# Designing a minibinder against a Hint domain

The target is the Hedgehog/Intein (Hint) domain-containing protein from Paracoccaceae.

Target sequence: MLCEGGQDVCFETPQAAPEWQADVIRKGSNLRETTTDPQTGTTTLHIVDDFGARKDADHVLITDSVARECWVIHPDDPLSARGRTHWCDILQRVNWCLRTETYSHMWADAANFHLSARIEAYEGDRLVFEKDFTETIPRDMI

Starting design, a minibinder of 65 residues: GFDEDLSDETAADIAILILKGLFPEAAADFNPYVVVELMRKIGFPESVIERFKERYKDEFERYRR

Computed backbone of the complex, before any changes:
């Protein structure tokens, strides 16, 4: 299961964590559902991570993040793993809002990890950045 | 590409949000040397990368040790 990563931290690590300084606008939540196709043995994992919305200690900055993930793997073939993600990340002030939408597709073969992604960034309603991105990373560098 | 009316600081904020969405595991570990390498691979302008380096200067020093 590719989602079983041992990493437990985000950008806001405990060493630099100002979380007791933030005002919570929307509490985070986590939804996780696993299904297995009994005929093929294929397992699908659906995750929705709502990190919530917070107004941080400078009082002018609101952060809001939601990640949706779908991972598919056959347990007899570790290289069958494929992932699709969608992140919506918002950074907001009183008269200003940045929003990014990222869509990714991830898979591996014997030598490499592959990423195909679509990136969109908005300032208010205006699209200010877009890119289709492809990357191949040797697995021994991960 | 980036809209030419965006300030380098706004572009750096956008870049950080994009990296969080593309590489959440790497972003969570937050090795600033890895993040800069990823920004270059995506094709961020050097001015945006330099703004990131200024903002996270202490993190670079921490990983150097």
């Amino acid at each position: 299961m590719l989602c079983e990563g041992g990493q437990d931290v985000c950008f806001e690590t405990p060493q630099a964590a100002p979380e007791w300084q933030a005002d919570v606008i929307r509490k985070g939540s986590n939804l996780r559902e696993t299904t297995t196709d009994p005929q093929t043995g294929t397992t699908t994992l659906h995750i929705v991570d709502d990190f919530g919305a917070r107004k941080d200690a400078d009082h002018v900055l609101i952060t809001d993040s939601v990640a949706r993930e779908c991972w598919v793997i056959h347990p007899d073939d570790p290289l069958s793993a494929r992932g699709r993600t969608h992140w919506c990340d918002i950074l907001q002030r009183v008269n200003w809002c940045l929003r990014t939408e990222t869509y990714s597709h991830m898979w591996a073969d014997a030598a490499n990890f592959h990423l195909s992604a679509r990136i969109e960034a908005y300032e208010g309603d205006r699209l200010v950045f877009e890119k289709d991105f492809t990357e191949t990373i040797p697995r021994d560098m991960i | 590409g980036f809209d030419e009316d965006l300030s380098d600081e706004t572009a750096a904020d956008i870049a950080i949000l994009i990296l969080k969405g593309l590489f959440p595991e790497a972003a969570a570990d937050f090795n600033p040397y890895v993040v800069v390498e990823l920004m270059r691979k995506i094709g961020f302008p050097e001015s945006v990368i330099e703004r990131f380096k200024e903002r996270y200067k202490d993190e670079f020093e921490r990983y150097r040790r």

Every structure and every binding outcome described here is computed; none has been measured.

## The middle of helix 1 and the start of helix 3

The first mutant carries a single substitution in helix 1 of the binder, L17->I. It is predicted to bind worse than the reference, which at this point is the starting design, so the reference stays as it is. In the reference, the binder's L17 lies against D89, L91 and T100 of the target. The model finds no reliable placement for the mutant, so its new contacts cannot be read. Isoleucine is as greasy as leucine but branches closer to the backbone, and that change of shape may be what fits poorly.

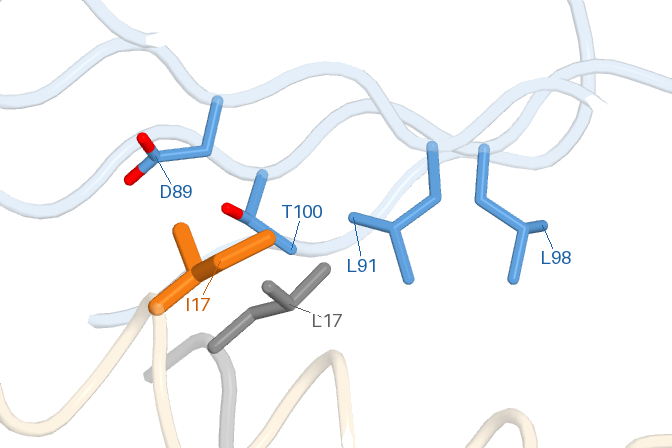
Close-up of L17->I on the binder, with the old side chain in gray, the new one in orange and the target's D89, L91, L98 and T100 in blue. The close-ups each come from a single predicted structure, whose polar contacts are dashed; some don't hold up in repeat predictions, and the text doesn't count them.

The next mutant moves to helix 3 with I42->Y. This substitution is predicted to diminish binding, and the reference is kept. I42 does two jobs there: its side chain rests on the target's F133, and its backbone hydrogen-bonds to the target's K131. The mutant has no dependable pose to compare. Tyrosine is much larger than isoleucine and adds a polar hydroxyl, so a likely reason is that the site has no comfortable room for it.

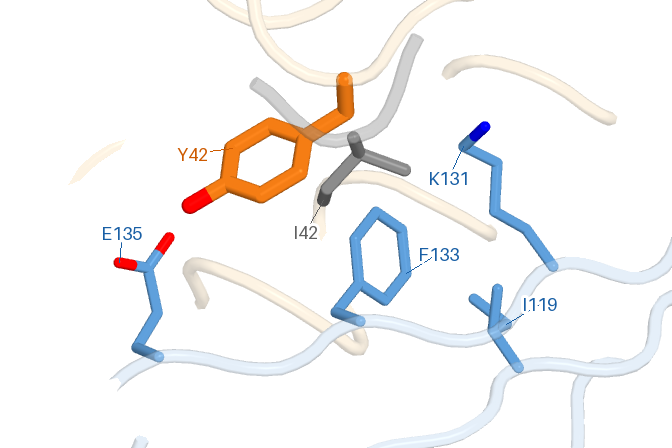
Close-up of I42->Y on the binder, with the target's I119, K131, F133 and E135.

One residue earlier in helix 3, the substitution is K41->S. It is predicted to be damaging, and the reference again stands. The binder's K41 forms a salt bridge with the target's E135 and also packs against it. Although the mutant's pose is too uncertain to read, serine is short and uncharged and cannot make that salt bridge, which probably accounts for at least part of the loss.

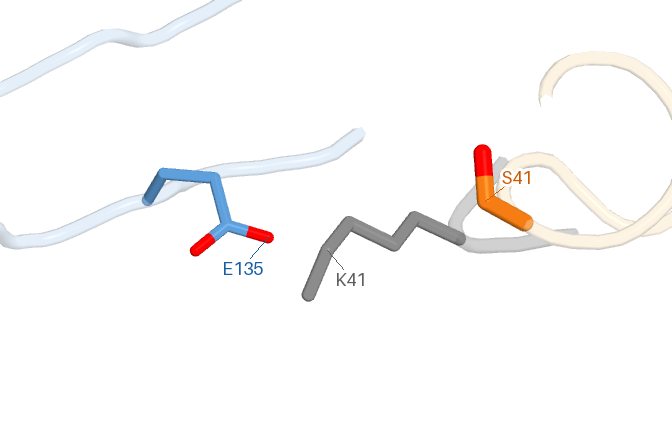
Close-up of K41->S on the binder, with the target's E135.

## Helix 1 with helix 2, and the back of helix 3

Two substitutions arrive together in the next mutant: I14->L in helix 1 and E25->Y in helix 2. The pair is predicted to bind worse than the reference, and neither is carried forward. Before the change, the binder's I14 packs on the target's L98, while E25 has no lasting contact with the target. No trustworthy pose emerges for the double mutant. Since the substitutions came together, the result cannot say which one does the harm, or whether both do.

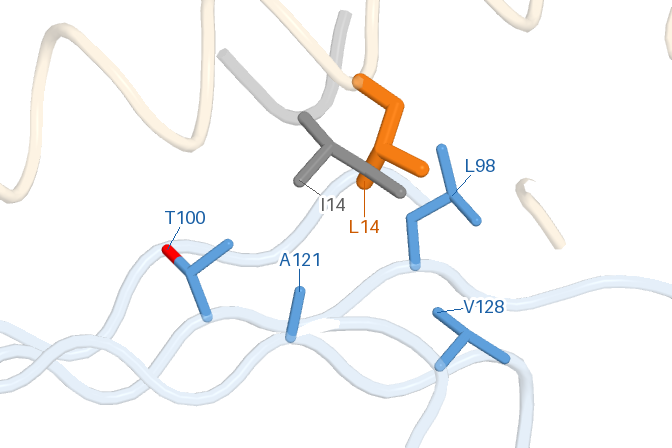
Close-up of I14->L on the binder, with the target's L98, T100, A121 and V128.

A27->V, also in helix 2, is tried alone. The mutant is predicted to bind worse, so alanine remains in the reference. A27 makes no stable contact with the target, and the placement of the mutant is unclear. The contacts therefore offer no explanation for this result.

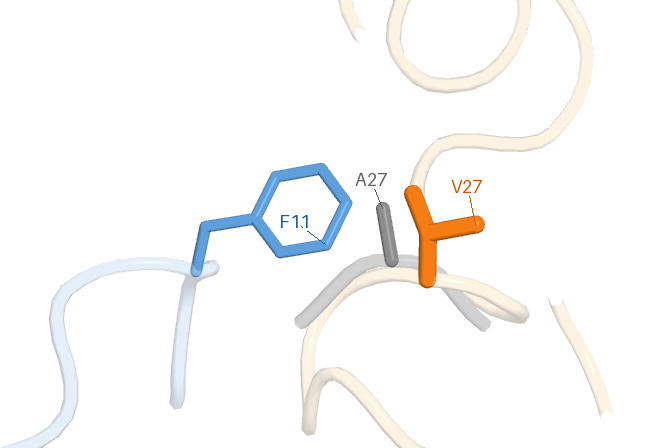
Close-up of A27->V on the binder, the mutant laid onto the earlier design's pose, with the target's F11.

On helix 3, V36->E replaces a greasy side chain with an acidic one. It is predicted to boost binding, and E36 becomes part of the reference. Position 36 has no steady contact with the target either before or after. The one visible gain is elsewhere: the binder's K20, in helix 1, now forms a salt bridge with the target's D89. How a change at position 36 would bring that about is not evident from the contacts.

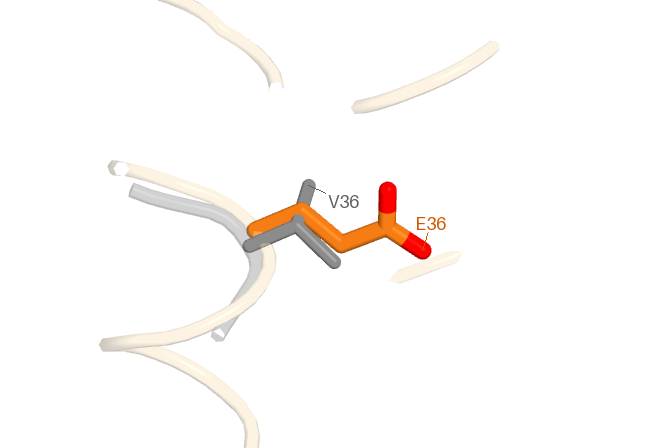
Close-up of V36->E on the binder, where no target residue is close enough to be drawn.

## The N-terminal loop and the face of helix 1

Back at the middle of helix 1, L17->Q is made in the new reference. It is predicted to be strongly damaging, and leucine stays. In this reference L17 packs on the target's D89 and T100, whereas the glutamine mutant has no pose clear enough to interpret. Glutamine is similar in length to leucine but polar, and the likely cost is putting a polar group where a greasy one had been.

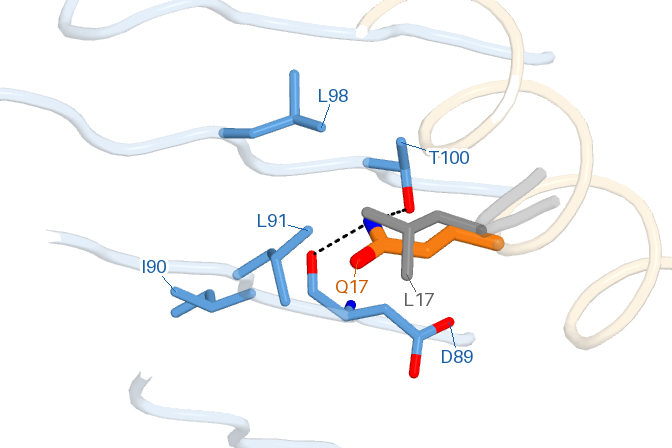
Close-up of L17->Q on the binder, with the target's D89, I90, L91, L98 and T100.

In the N-terminal loop, the substitution is L6->V. The mutant is predicted to bind better, and V6 joins the reference. Both the old leucine and the new valine pack on the target's V128, so the greasy contact survives the loss of size. In addition, the binder's I14 now reaches the target's A121. A smaller side chain may simply suit this spot better.

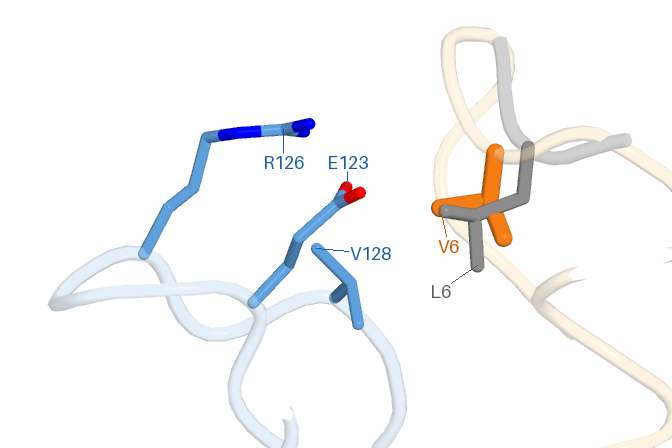
Close-up of L6->V on the binder, with the target's E123, R126 and V128.

With V6 in place, L17->Q is tested a second time. It is again predicted to diminish binding, though less severely than before, and the reference keeps L17. This time the pose can be read. Q17 still packs on the target's D89 and T100 and gains a hydrogen bond to T100, but contact with L91 is gone. Nearby, the binder's T10 loses L98 and its I18 loses T100. The new hydrogen bond apparently does not repay the lost greasy packing.

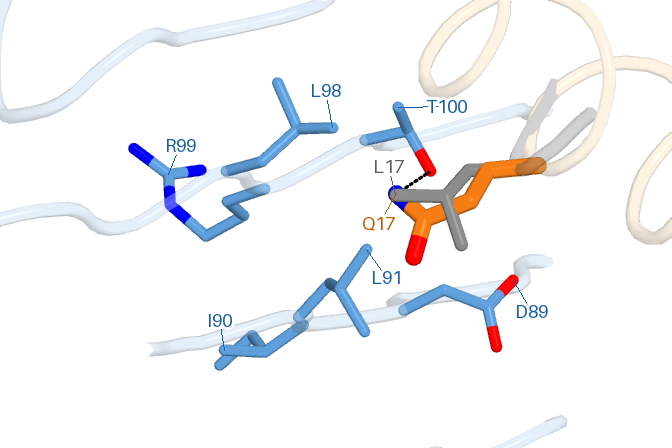
Close-up of L17->Q on the binder in the newer reference, with the target's D89, I90, L91, L98, R99 and T100.

I14->L now returns, this time without a partner. On its own it is predicted to be advantageous, and L14 enters the reference. Isoleucine and leucine touch the same two target residues, L98 and A121, so the listed contacts do not explain the gain. The earlier double mutant also had a different reference behind it, so its poor result cannot be pinned on E25->Y with certainty.

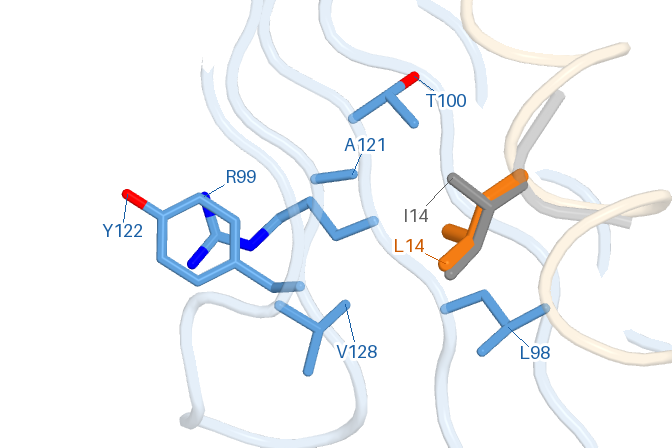
Close-up of I14->L on the binder, with the target's L98, R99, T100, A121, Y122 and V128.

The next mutant pairs L17->M in helix 1 with A27->V in helix 2. Together they are predicted to bind better than the reference, and both are carried forward. L17 had packed on the target's D89 and T100; M17 packs on D89, I90, L91, L98, R99 and T100. V27, like A27, has no steady target contact, while the binder's K41 adds packing on F133. Methionine's long, flexible, greasy side chain plausibly helps it reach more of the surface, but the pair was not separated, so the credit remains shared.

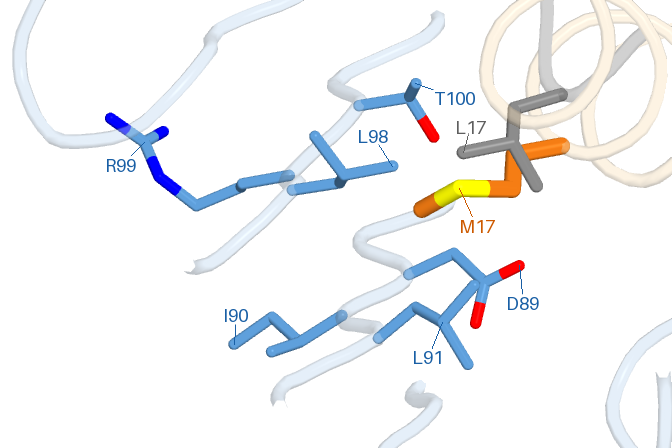
Close-up of L17->M on the binder, with the target's D89, I90, L91, L98, R99 and T100.

## The flanks of helix 1 and the loops

I16->R lies on helix 1, next to the central methionine in sequence. It is predicted to bind far worse, and the reference keeps isoleucine. The binder's I16 packs on the target's F11, a loop residue, and R16 has no lasting contact with the target at all. Replacing a greasy side chain with a charged one probably gives up the favorable packing against that aromatic ring.

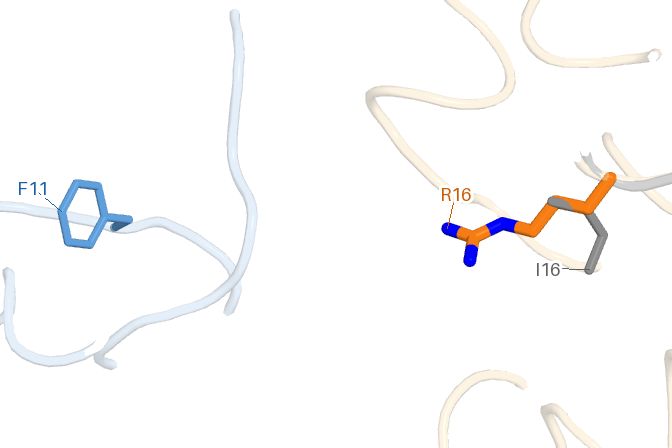
Close-up of I16->R on the binder, with the target's F11.

Another double mutant combines K20->E in helix 1 with F44->D in the loop after helix 3. The combination is predicted to be damaging, and neither substitution is kept. K20 had hydrogen-bonded to the target's S65, packed on W87 and D89, and formed a salt bridge with D89. E20 retains only the packing on W87 and places a negative charge near the negative D89. At the other site, F44 had packed on F129, and D44 has no steady contact. Both changes look unfavorable, but their separate shares of the loss are unknown.

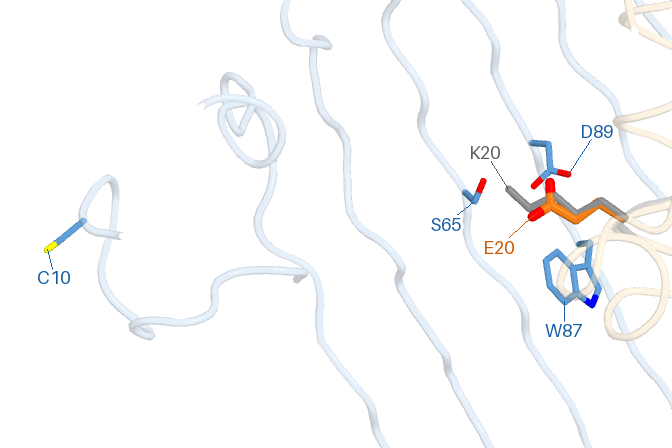
Close-up of K20->E on the binder, with the target's C10, S65, W87 and D89.

Near the start of the chain, F2->L is predicted to bind worse than the reference, so phenylalanine stays. Both side chains pack on the target's F129. The neighborhood changes, however: the binder's D3 loses its salt bridge with R126, its backbone-to-backbone hydrogen bond with V128 and its packing there. In partial exchange, the backbone of D5 hydrogen-bonds to R126, D5 packs on V128, and V6 packs on E123. Leucine lacks an aromatic ring, and it may anchor the loop less well against F129.

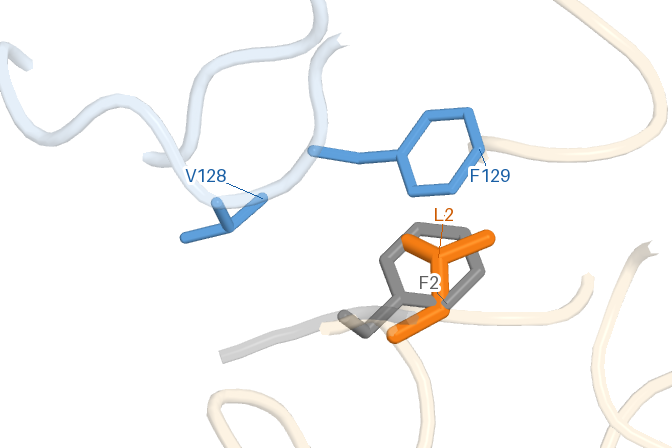
Close-up of F2->L on the binder, with the target's V128 and F129.

## The center of helix 1 and the outer surface

M17->W asks whether a large aromatic side chain can take the central position. It is predicted to diminish binding greatly, and M17 remains. The whole pose shifts. W17 packs on the target's L61, L91, R93 and W96 instead of the six residues methionine touched. The binder's T10 loses L98, and its L14 exchanges L98 and A121 for V128. New contacts, including I18 on L98 and a backbone-to-backbone hydrogen bond from G1 to E130, do not make up the difference. Tryptophan is probably too bulky for the original arrangement.

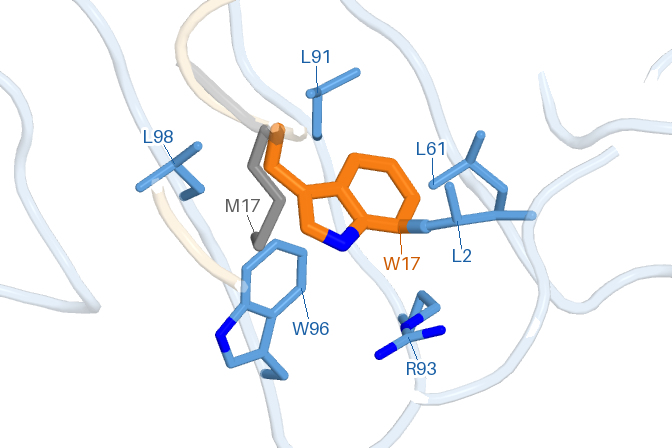
Close-up of M17->W, the old binder laid onto the new pose, with the target's L2, L61, L91, R93, W96 and L98.

At the same position, M17->R is likewise predicted to be severely damaging, and the reference is unchanged. No firm pose is available for the arginine mutant. Arginine is long and flexible, as methionine is, but it carries a positive charge. The likely problem is placing that charge beside the target's greasy I90, L91 and L98, even with the acidic D89 close by.

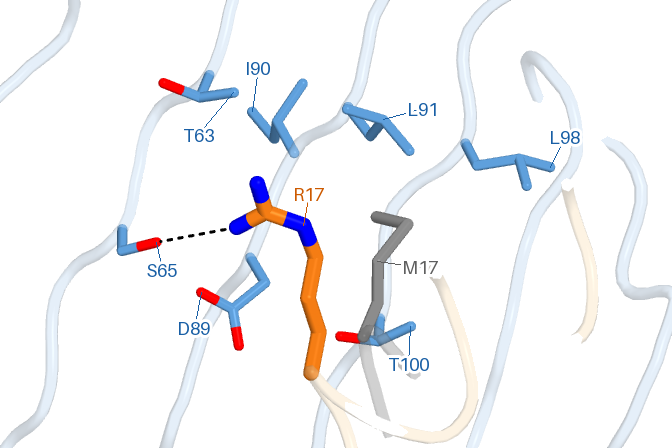
Close-up of M17->R on the binder, with the target's T63, S65, D89, I90, L91, L98 and T100.

Helix 4 supplies the next substitution, R55->I. It is predicted to be tolerated, with binding about the same, and the reference keeps arginine. Neither side chain has a steady contact with the target, which fits the absence of a clear effect.

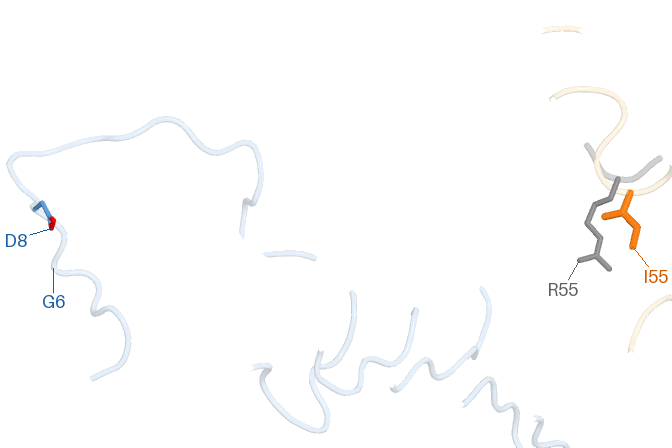
Close-up of R55->I on the binder, with the target's G6 and D8.

L14->I reverses a substitution accepted earlier. Binding is predicted to stay about level, and leucine is retained. Both residues pack on the target's L98 and A121. With similar size and the same greasy character, either appears to serve here once M17 and V27 are present.

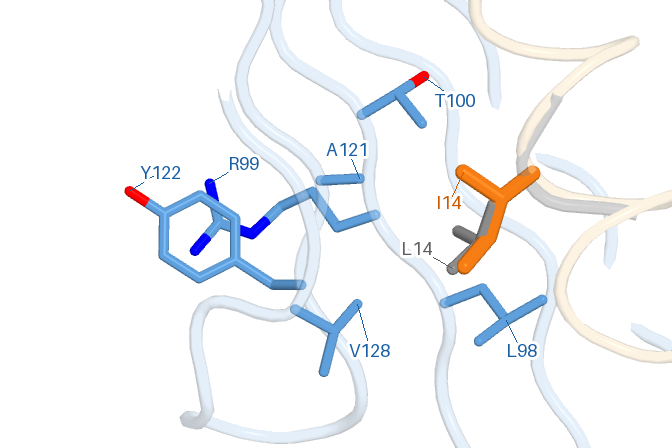
Close-up of L14->I on the binder, with the target's L98, R99, T100, A121, Y122 and V128.

F2->Y keeps the aromatic ring in the N-terminal loop but adds a hydroxyl. It is predicted to bind far worse, and F2 stays in the reference. The phenylalanine packs on the target's F129; the tyrosine mutant has no pose that can be relied on. The added polar group may be poorly suited to this greasy contact.

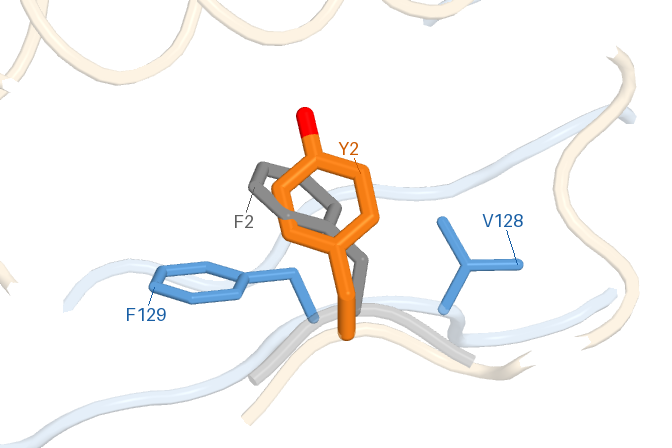
Close-up of F2->Y on the binder, with the target's V128 and F129.

The best design overall is therefore the one that carries V36->E, L6->V, I14->L, L17->M and A27->V. It is predicted to bind far better than the starting design.

Final design: GFDEDVSDETAADLAIMILKGLFPEAVADFNPYVVEELMRKIGFPESVIERFKERYKDEFERYRR

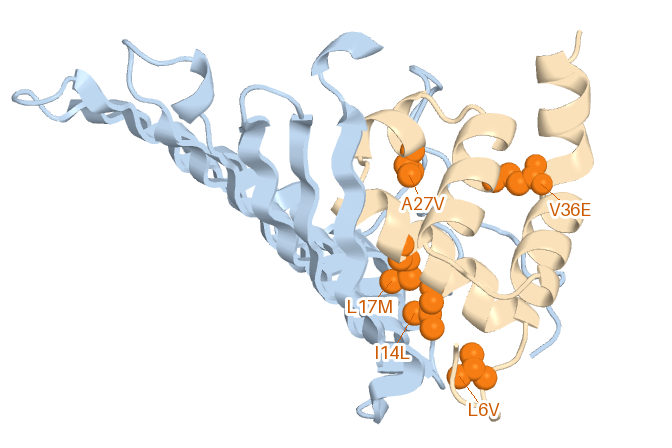
The whole final complex, with the target in pale blue, the binder in pale orange and the side chains that differ from the start as orange spheres.

## What this target wants from a binder

The predictions favor a greasy helix 1 laid across the target's strands, with charged contacts around it. Position 17 is the most thoroughly tested. It favors a long, flexible, nonpolar side chain: methionine did well, though only alongside A27->V, while isoleucine, glutamine, tryptophan and arginine all lost ground. Position 14 accepts leucine or isoleucine against L98 and A121, and position 16 favors a nonpolar residue facing F11 over arginine.

In the N-terminal loop, phenylalanine is favored at position 2, ahead of both leucine and tyrosine, and a small greasy valine at position 6 suits V128. D3 was never substituted, but its modelled contacts with R126 and V128 are a reason to preserve it.

Charge should complement the target. Lysine at position 41 pairs with E135, and lysine at position 20 pairs with D89. Acidic residues facing D89 are best avoided, although K20->E was tested only together with F44->D. For the same reason, keeping phenylalanine at position 44 is sensible rather than proven. At position 42, isoleucine is favored over the bulkier tyrosine.

Positions away from the interface call for more caution. Glutamate at position 36 is predicted to help without touching the target, valine at position 27 loses alone yet belongs to a winning pair, and position 55 seems indifferent to the one change tried. At such sites, contacts alone are a poor guide, and each substitution is best judged in the design that will carry it.